# Fitting a minibinder to CcdA

A protein surface that mixes greasy side chains with charged and polar groups poses a chemical problem: a binder has to cover the former without leaving the latter stripped of water and short of partners. The site considered here, on the bacterial cytochrome c biogenesis protein CcdA, spreads that mixture across helices, strands and loops.

The target sequence, which may be one domain of the protein: MTSYIEIKTTTGSREQAMIIAQHLVGKKLAACVQILEPITSIYRWKGKVETAQEWLCLIKTQADLFDKAEAAIKKMHSYEIPEIIAVPIVKGSKEYLQWIHEETGNRTKGLKAEY

The starting minibinder, 82 residues long: NEQPPHGAGQKTPRGRRSQQAILLRVLGELLESSPPEDFQLVLETMEQLVRRAESGESDVLTPEGVAEAKRLIAQLRAKMAQ

This is the structural model for those sequences.
């Protein structure tokens, strides 16, 4: 049974989110990446509470592709410790999940996936 | 030859690296490593990034960074014409 996930990452600019999205979709590491309008993030970092405007990416893919997607995101991300987390897609419409399956994974045989 | 990329005026916390420098590096890598069937998608992304910078919607790219992105676009278009 194929498992599906939504990966979440946040970037410091819309431009960074756009290149991550294009790369993941173009390399079939994701079927879809949704980039939200800017959000406000409030967090503690090195002992201080900080506020930042960020761009949230919602990435639909197969669970087996997480490691490859994470590696790609890290290479393109401006943060040294970027947020990259996955949430399982517990249920989805059959046609939608099938589409995710069809649009991902075919180019990821080992480390020499086609682009 | 090329001016060093540097971040635009927006700063983010958490162990910063230059947003412009990474953007331009990744665009260059996409140009060099993408297969031909992906060229149109890469071109559209590059063009959107330049359009947003020139319209003032984004300040990630400096004028020098826009010039570099345009050179990459020209190189990609040349590859597409072959």
């Amino acid at each position: 049974m194929t498992s599906y996930i939504e990966i979440k990452t946040t970037t410091g600019s819309r431009e960074q989110a756009m290149i991550i999205a294009q790369h993941l979709v173009g390399k079939k590491l994701a079927a879809c990446v949704q980039i939200l309008e800017p959000i406000t993030s409030i967090y503690r970092w090195k002992g201080k509470v900080e506020t930042a405007q960020e761009w949230l990416c919602l990435i639909k893919t197969q669970a087996d592709l997480f490691d490859k997607a994470e590696a790609a995101i890290k290479k393109m991300h401006s943060y040294e410790i970027p947020e990259i987390i996955a949430v399982p897609i517990v249920k989805g419409s059959k046609e939608y999940l099938q589409w995710i399956h069809e649009e991902t994974g075919n180019r990821t045989k080992g480390l020499k996936a086609e682009y | 030859n090329e001016q060093p990329p540097h971040g635009a005026g927006q700063k983010t916390p958490r162990g910063r690296r230059s947003q412009q420098a990474i953007l331009l590096r990744v665009l260059g890598e996409l140009l060099e490593s993408s297969p031909p069937e992906d060229f149109q998608l890469v071109l559209e992304t590059m063009e959107q990034l330049v359009r947003r910078a020139e319209s003032g919607e984004s300040d990630v790219l400096t004028p020098e960074g826009v010039a570099e992105a345009k050179r990459l676009i020209a190189q990609l278009r040349a590859k597409m014409a072959q």

Every structure and every effect on binding described here is predicted by computation, with nothing measured. Each design is made from the baseline, meaning the best design so far, and compared with it. Residues belong to the binder unless marked as the target's.

1. D38N, T45V and Q48E, all in helix 2, together lower predicted affinity. They move a negative charge along the helix and replace a hydroxyl with a methyl group. Neither this design nor the start can be placed reliably on the target, so contacts offer no explanation.

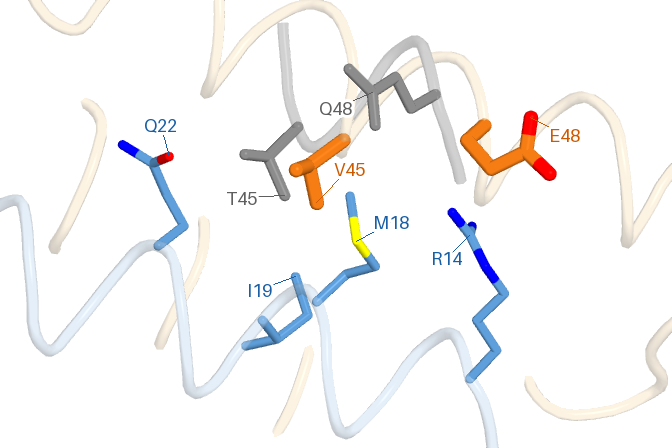
T45V and Q48E with target R14, M18, I19 and Q22, showing old side chains in gray, new ones in orange and target residues in blue. In every panel, a dashed line is a polar contact in that particular model; some don't hold up in repeat predictions, and the text doesn't count them.

2. T45V alone is also expected to hurt. Valine keeps threonine's branched shape but gives up its hydroxyl. That group may be useful, although the binding geometry is too uncertain to assign it a partner.

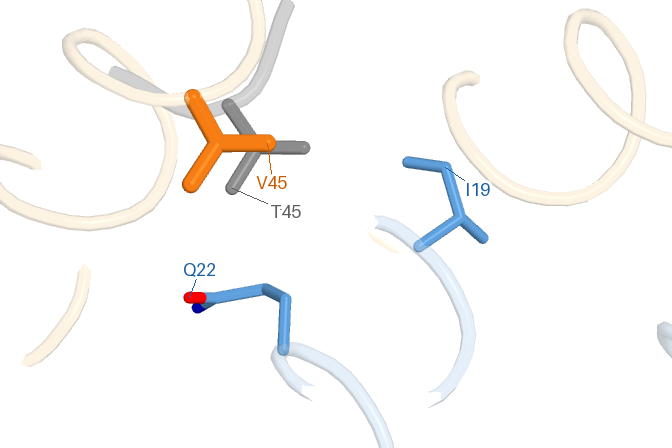
T45V with target I19 and Q22.

3. With R52K in helix 2, the design is predicted to bind more weakly. Lysine retains the positive charge but lacks arginine's broad, hydrogen-bonding guanidinium group. Without a dependable model of the complex, the cause stays open.

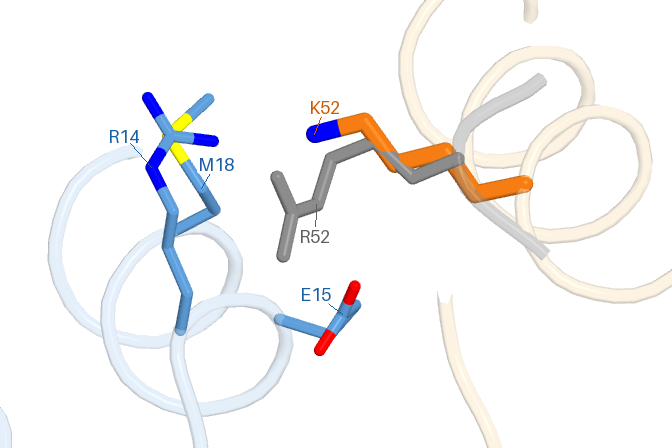
R52K with target R14, E15 and M18.

4. L23F puts an aromatic ring on helix 1, and predicted affinity decreases. The extra bulk may be awkward, but the binder still has no settled position against which to check that idea. The start remains the baseline.

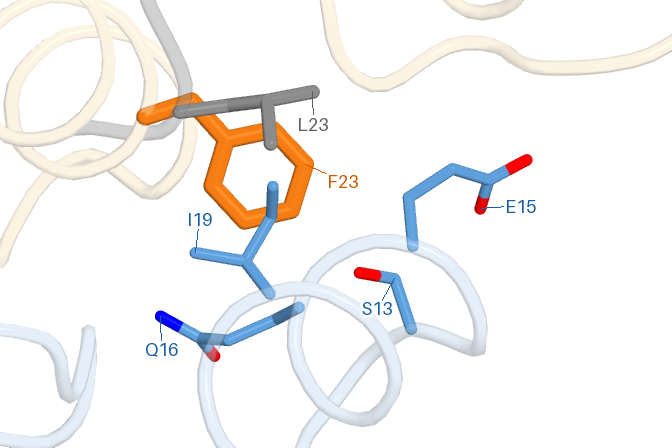
L23F with target S13, E15, Q16 and I19.

5. S33E, in helix 1, improves the modelled interface. The binder now takes up a well-defined position, with E33 forming a salt bridge to target K27. Glutamate offers reach and negative charge that serine lacks, which plausibly helps anchor the helix. S33E is carried forward.

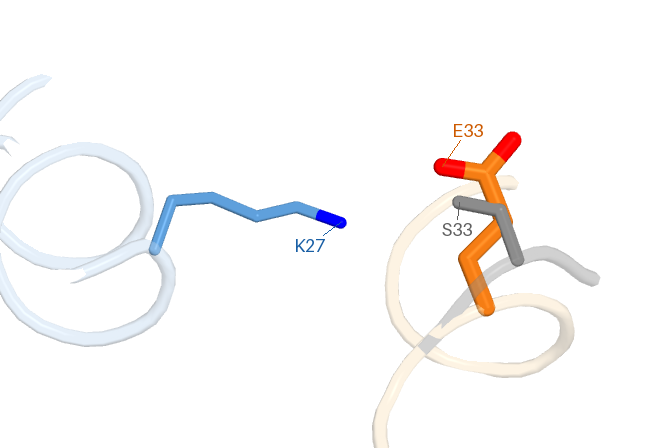
S33E with target K27.

6. S18R, also in helix 1, leaves predicted affinity about the same. S18 has no lasting contact, whereas R18 lies against target S78 and hydrogen-bonds to its backbone. The binder shifts: N1 meets target I81, and E2 and Q3 make backbone hydrogen bonds to target E80. Meanwhile, binder R14 loses its packing against target Y43 and W45 and its salt bridge to target E54. Gains and losses may cancel, and the baseline stands.

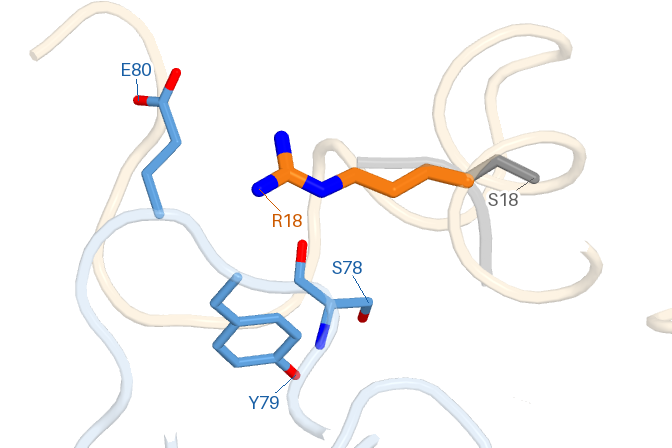
S18R with target S78, Y79 and E80.

7. L41S, in helix 2, greatly increases predicted affinity. Leucine rests against target Q22, while serine hydrogen-bonds to it. The binder repositions, bringing V42 against that same glutamine and giving up binder R14's contacts with target Y43, W45 and E54. A small hydroxyl probably suits the polar amide better than a bulky hydrocarbon does, while leaving room for its neighbour to pack. This becomes the baseline.

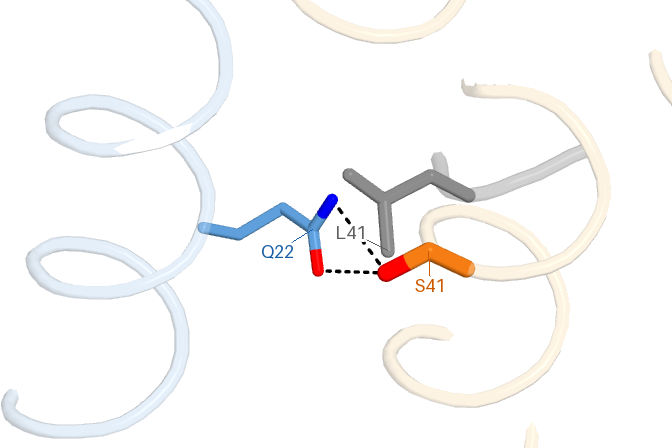
L41S with target Q22.

8. With S41Y, the modelled interface deteriorates. Tyrosine leans on target Q22 without serine's hydrogen bond, and the binder moves. Its R14 regains the earlier contacts, but L23, V42 and R52 lose their packing against target E15, Q22 and R14, respectively. Leucine and tyrosine both trail serine, suggesting that this spot needs a hydroxyl on a short side chain. S41 stays.

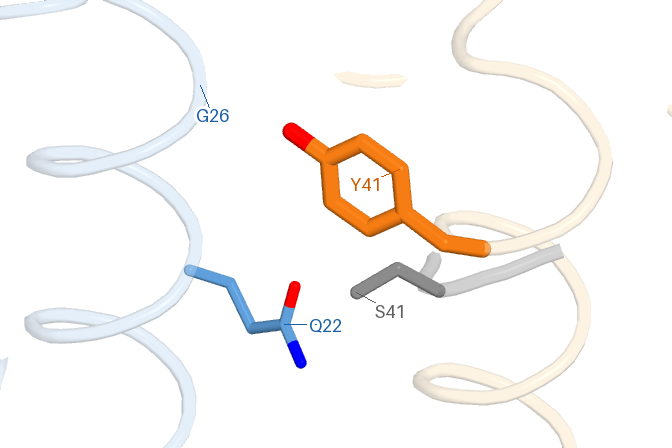
S41Y with target Q22 and G26.

9. The design carrying T12V, P13V and R25D is predicted to bind far more weakly. In the baseline, loop residue T12 and helix 1 residue P13 have no consistent target contact, while R25 hydrogen-bonds to the backbone of target K75. After the mutations, the binder cannot be placed with confidence. Aspartate's side chain cannot donate that bond, and losing proline may alter the start of the helix, but the individual effects are unresolved. None is kept.

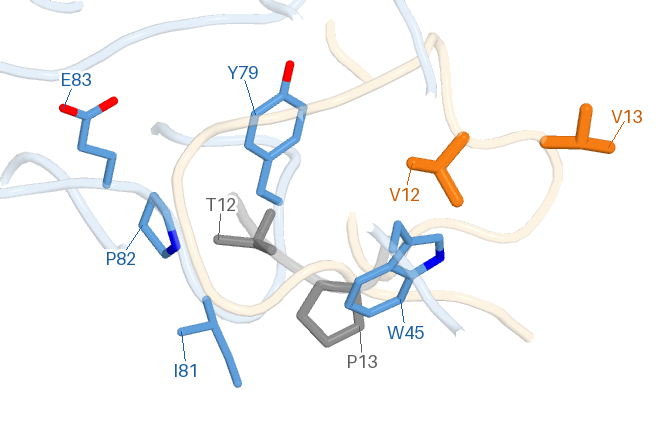
T12V and P13V, with the variant overlaid on the baseline's position, alongside target W45, Y79, I81, P82 and E83.

10. R17P, I22W and V60F together cause a large drop in predicted affinity. In helix 1, P17 touches target S78, where R17 has no regular partner. I22 sits against target M76 and S78, while W22 spreads across target Q16, I19 and S78 and hydrogen-bonds to the target M76 backbone. In a loop, F60 loses valine's contact with target E15. The binder shifts, gaining contacts with target H23, M76 and H77 but pulling L23 off target E15 and I19, and V26 off target I19. That lost packing may outweigh the gains, and proline may also strain the helix. The baseline is unchanged.

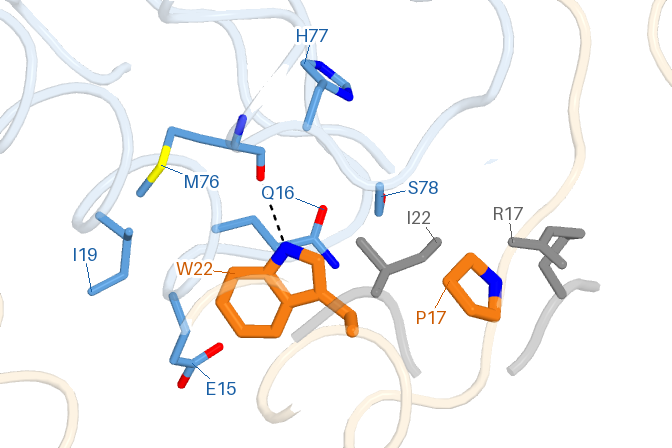
I22W and R17P, with the baseline binder overlaid on the new position, alongside target E15, Q16, I19, M76, H77 and S78.

11. S18R, now on the baseline containing S41, is expected to help. R18 only grazes target S78, where serine has no stable contact, but N1 again meets target I81, and E2 and Q3 make backbone hydrogen bonds to target E80. The contacts that binder R14 loses in design 6 are already gone, so similar gains may now come without that cost. S18R is carried forward.

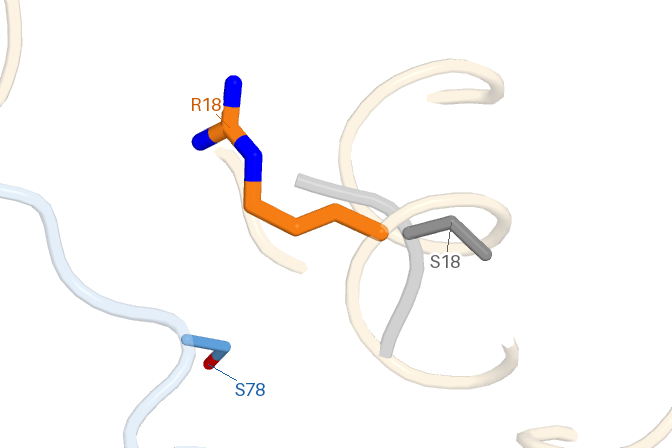
S18R with target S78.

12. E2D, G7Y and A8G change the N-terminal loop, and predicted affinity falls. G7 makes backbone hydrogen bonds to target E54 and Y79; tyrosine trades these for packing against target Y43, A52, E54 and Y79. D2 loses the backbone bond to target E80, and G8 loses alanine's light touch on target Y43. N1, Q3 and P4 also shed contacts. Glycine may be what lets this loop lie close, although G7Y is not tested alone. The baseline keeps its loop.

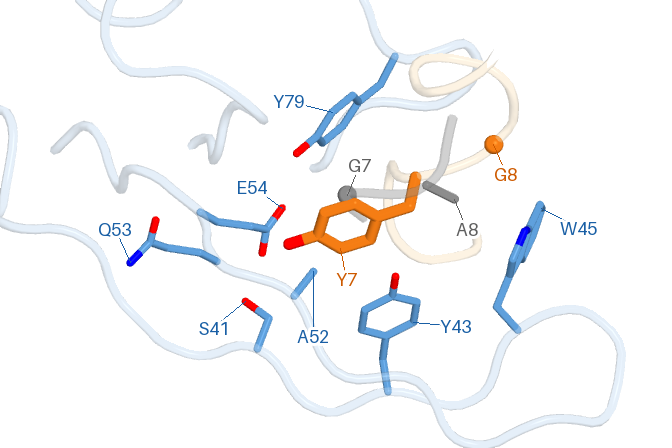
G7Y and A8G with target residues including Y43, A52, E54 and Y79.

13. With L23I, the binder is predicted to bind more tightly. Isoleucine keeps leucine's packing against target E15 and I19 and adds target Q16, which binder Q19 now rests against too. Branching nearer the backbone may fit this stretch of target helix better. Phenylalanine's result on the starting design likewise suggests that shape matters as well as hydrophobicity. L23I joins the baseline.

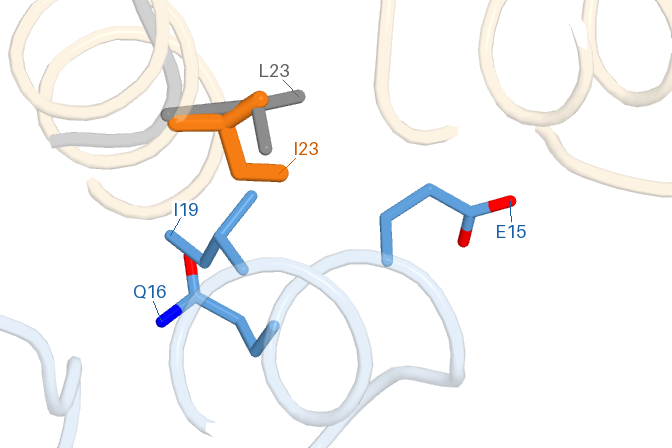
L23I with target E15, Q16 and I19.

14. Q19A, Q48E and L49I together improve the modelled interface. A19 gives up glutamine's hydrogen bond to target S13 and only brushes target Q16 and S78. In helix 2, E48 keeps the contact with target M18 and adds a salt bridge to target R14, while I49 covers target E15 and M18 as leucine does. L27 reaches target I19. The N-terminal loop also adjusts: H6 takes over from A8 in backbone bonding to target Y43, A8 settles against target Y79, and the bonds to target E80 disappear. The salt bridge is an appealing explanation, but Q48E is never isolated and also appears in the unfavorable design 1. All three mutations are kept.

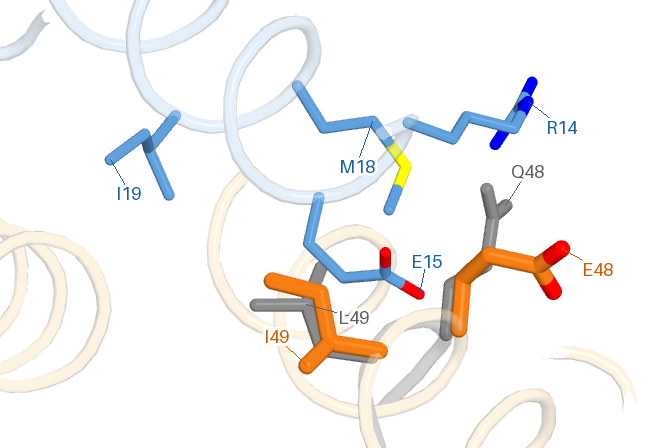
L49I and Q48E with target R14, E15, M18 and I19.

15. A19M, in helix 1, makes no appreciable difference to predicted affinity. Methionine turns alanine's glancing contacts into packing against target G12, Q16 and S78, but V60 comes away from target E15. One change may offset the other, and A19 stays.

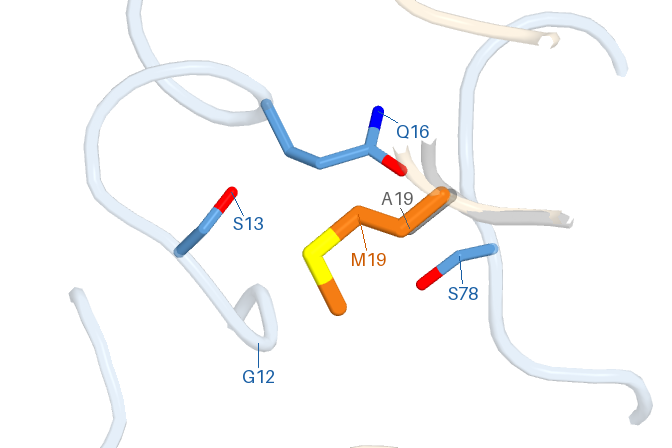
A19M with target G12, S13, Q16 and S78.

16. N1Y, H6V and V42Y are together expected to hurt. Y1 leaves target I81 and merely skims target E80. V6 still lies against target Y43 and E54, but lacks histidine's hydrogen bonds to them and its contact with target E83. In helix 2, Y42 scarcely reaches target Q22, where valine packs. Q3 regains a backbone bond to target E80, apparently too little to compensate. No single mutation can be blamed, and the baseline holds.

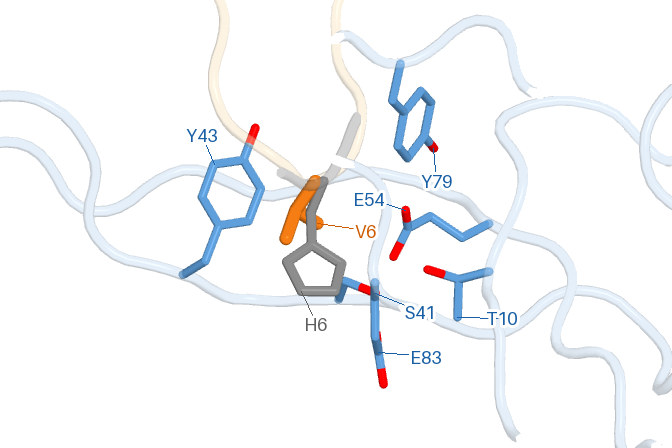
H6V with target residues including Y43, E54, Y79 and E83.

The best overall is design 14, which carries S18R, Q19A, L23I, S33E, L41S, Q48E and L49I. Its interface is modelled with confidence, and it is predicted to bind far more tightly than the start.

Its sequence: NEQPPHGAGQKTPRGRRRAQAIILRVLGELLEESPPEDFQSVLETMEEIVRRAESGESDVLTPEGVAEAKRLIAQLRAKMAQ

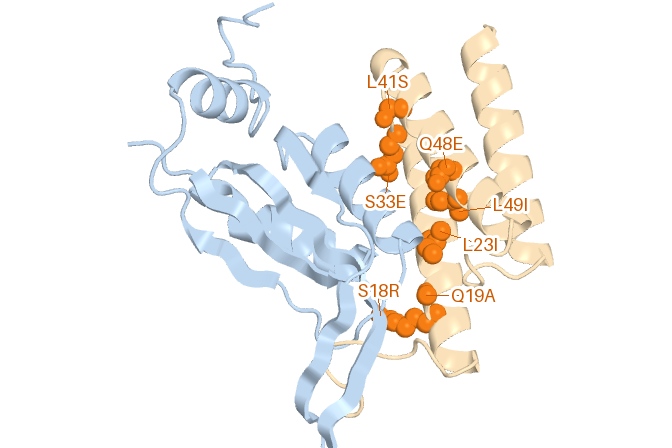
The final complex, with the target in pale blue, the binder in pale orange and side chains that differ from the start as orange spheres.

The predictions favor an aliphatic center to the interface. On helix 1, I22, I23, V26 and L27 between them cover target I19 and M76, while I49 on helix 2 lies against target E15 and M18. Target Q22 is best served by small side chains, with hydrogen bonds from S41 and T45 and packing from V42.

Around that center, the models favor complementary charges: E33 for target K27, E48 for target R14 and R52 for target E15. R18 and R25 hydrogen-bond to the target backbone at S78 and K75. The N-terminal loop adds another foothold, with P4 and P5 against target W45, and H6 and G7 supplying hydrogen bonds among target Y43, E54 and Y79.

The predictions argue against bulk at position 41 and, from the uncertain starting complex, against F23, V45 and K52. Aromatics at positions 7, 22, 42 and 60, valine at 6, proline at 17 and aspartate at 25 also deserve caution, though each is seen only alongside other mutations.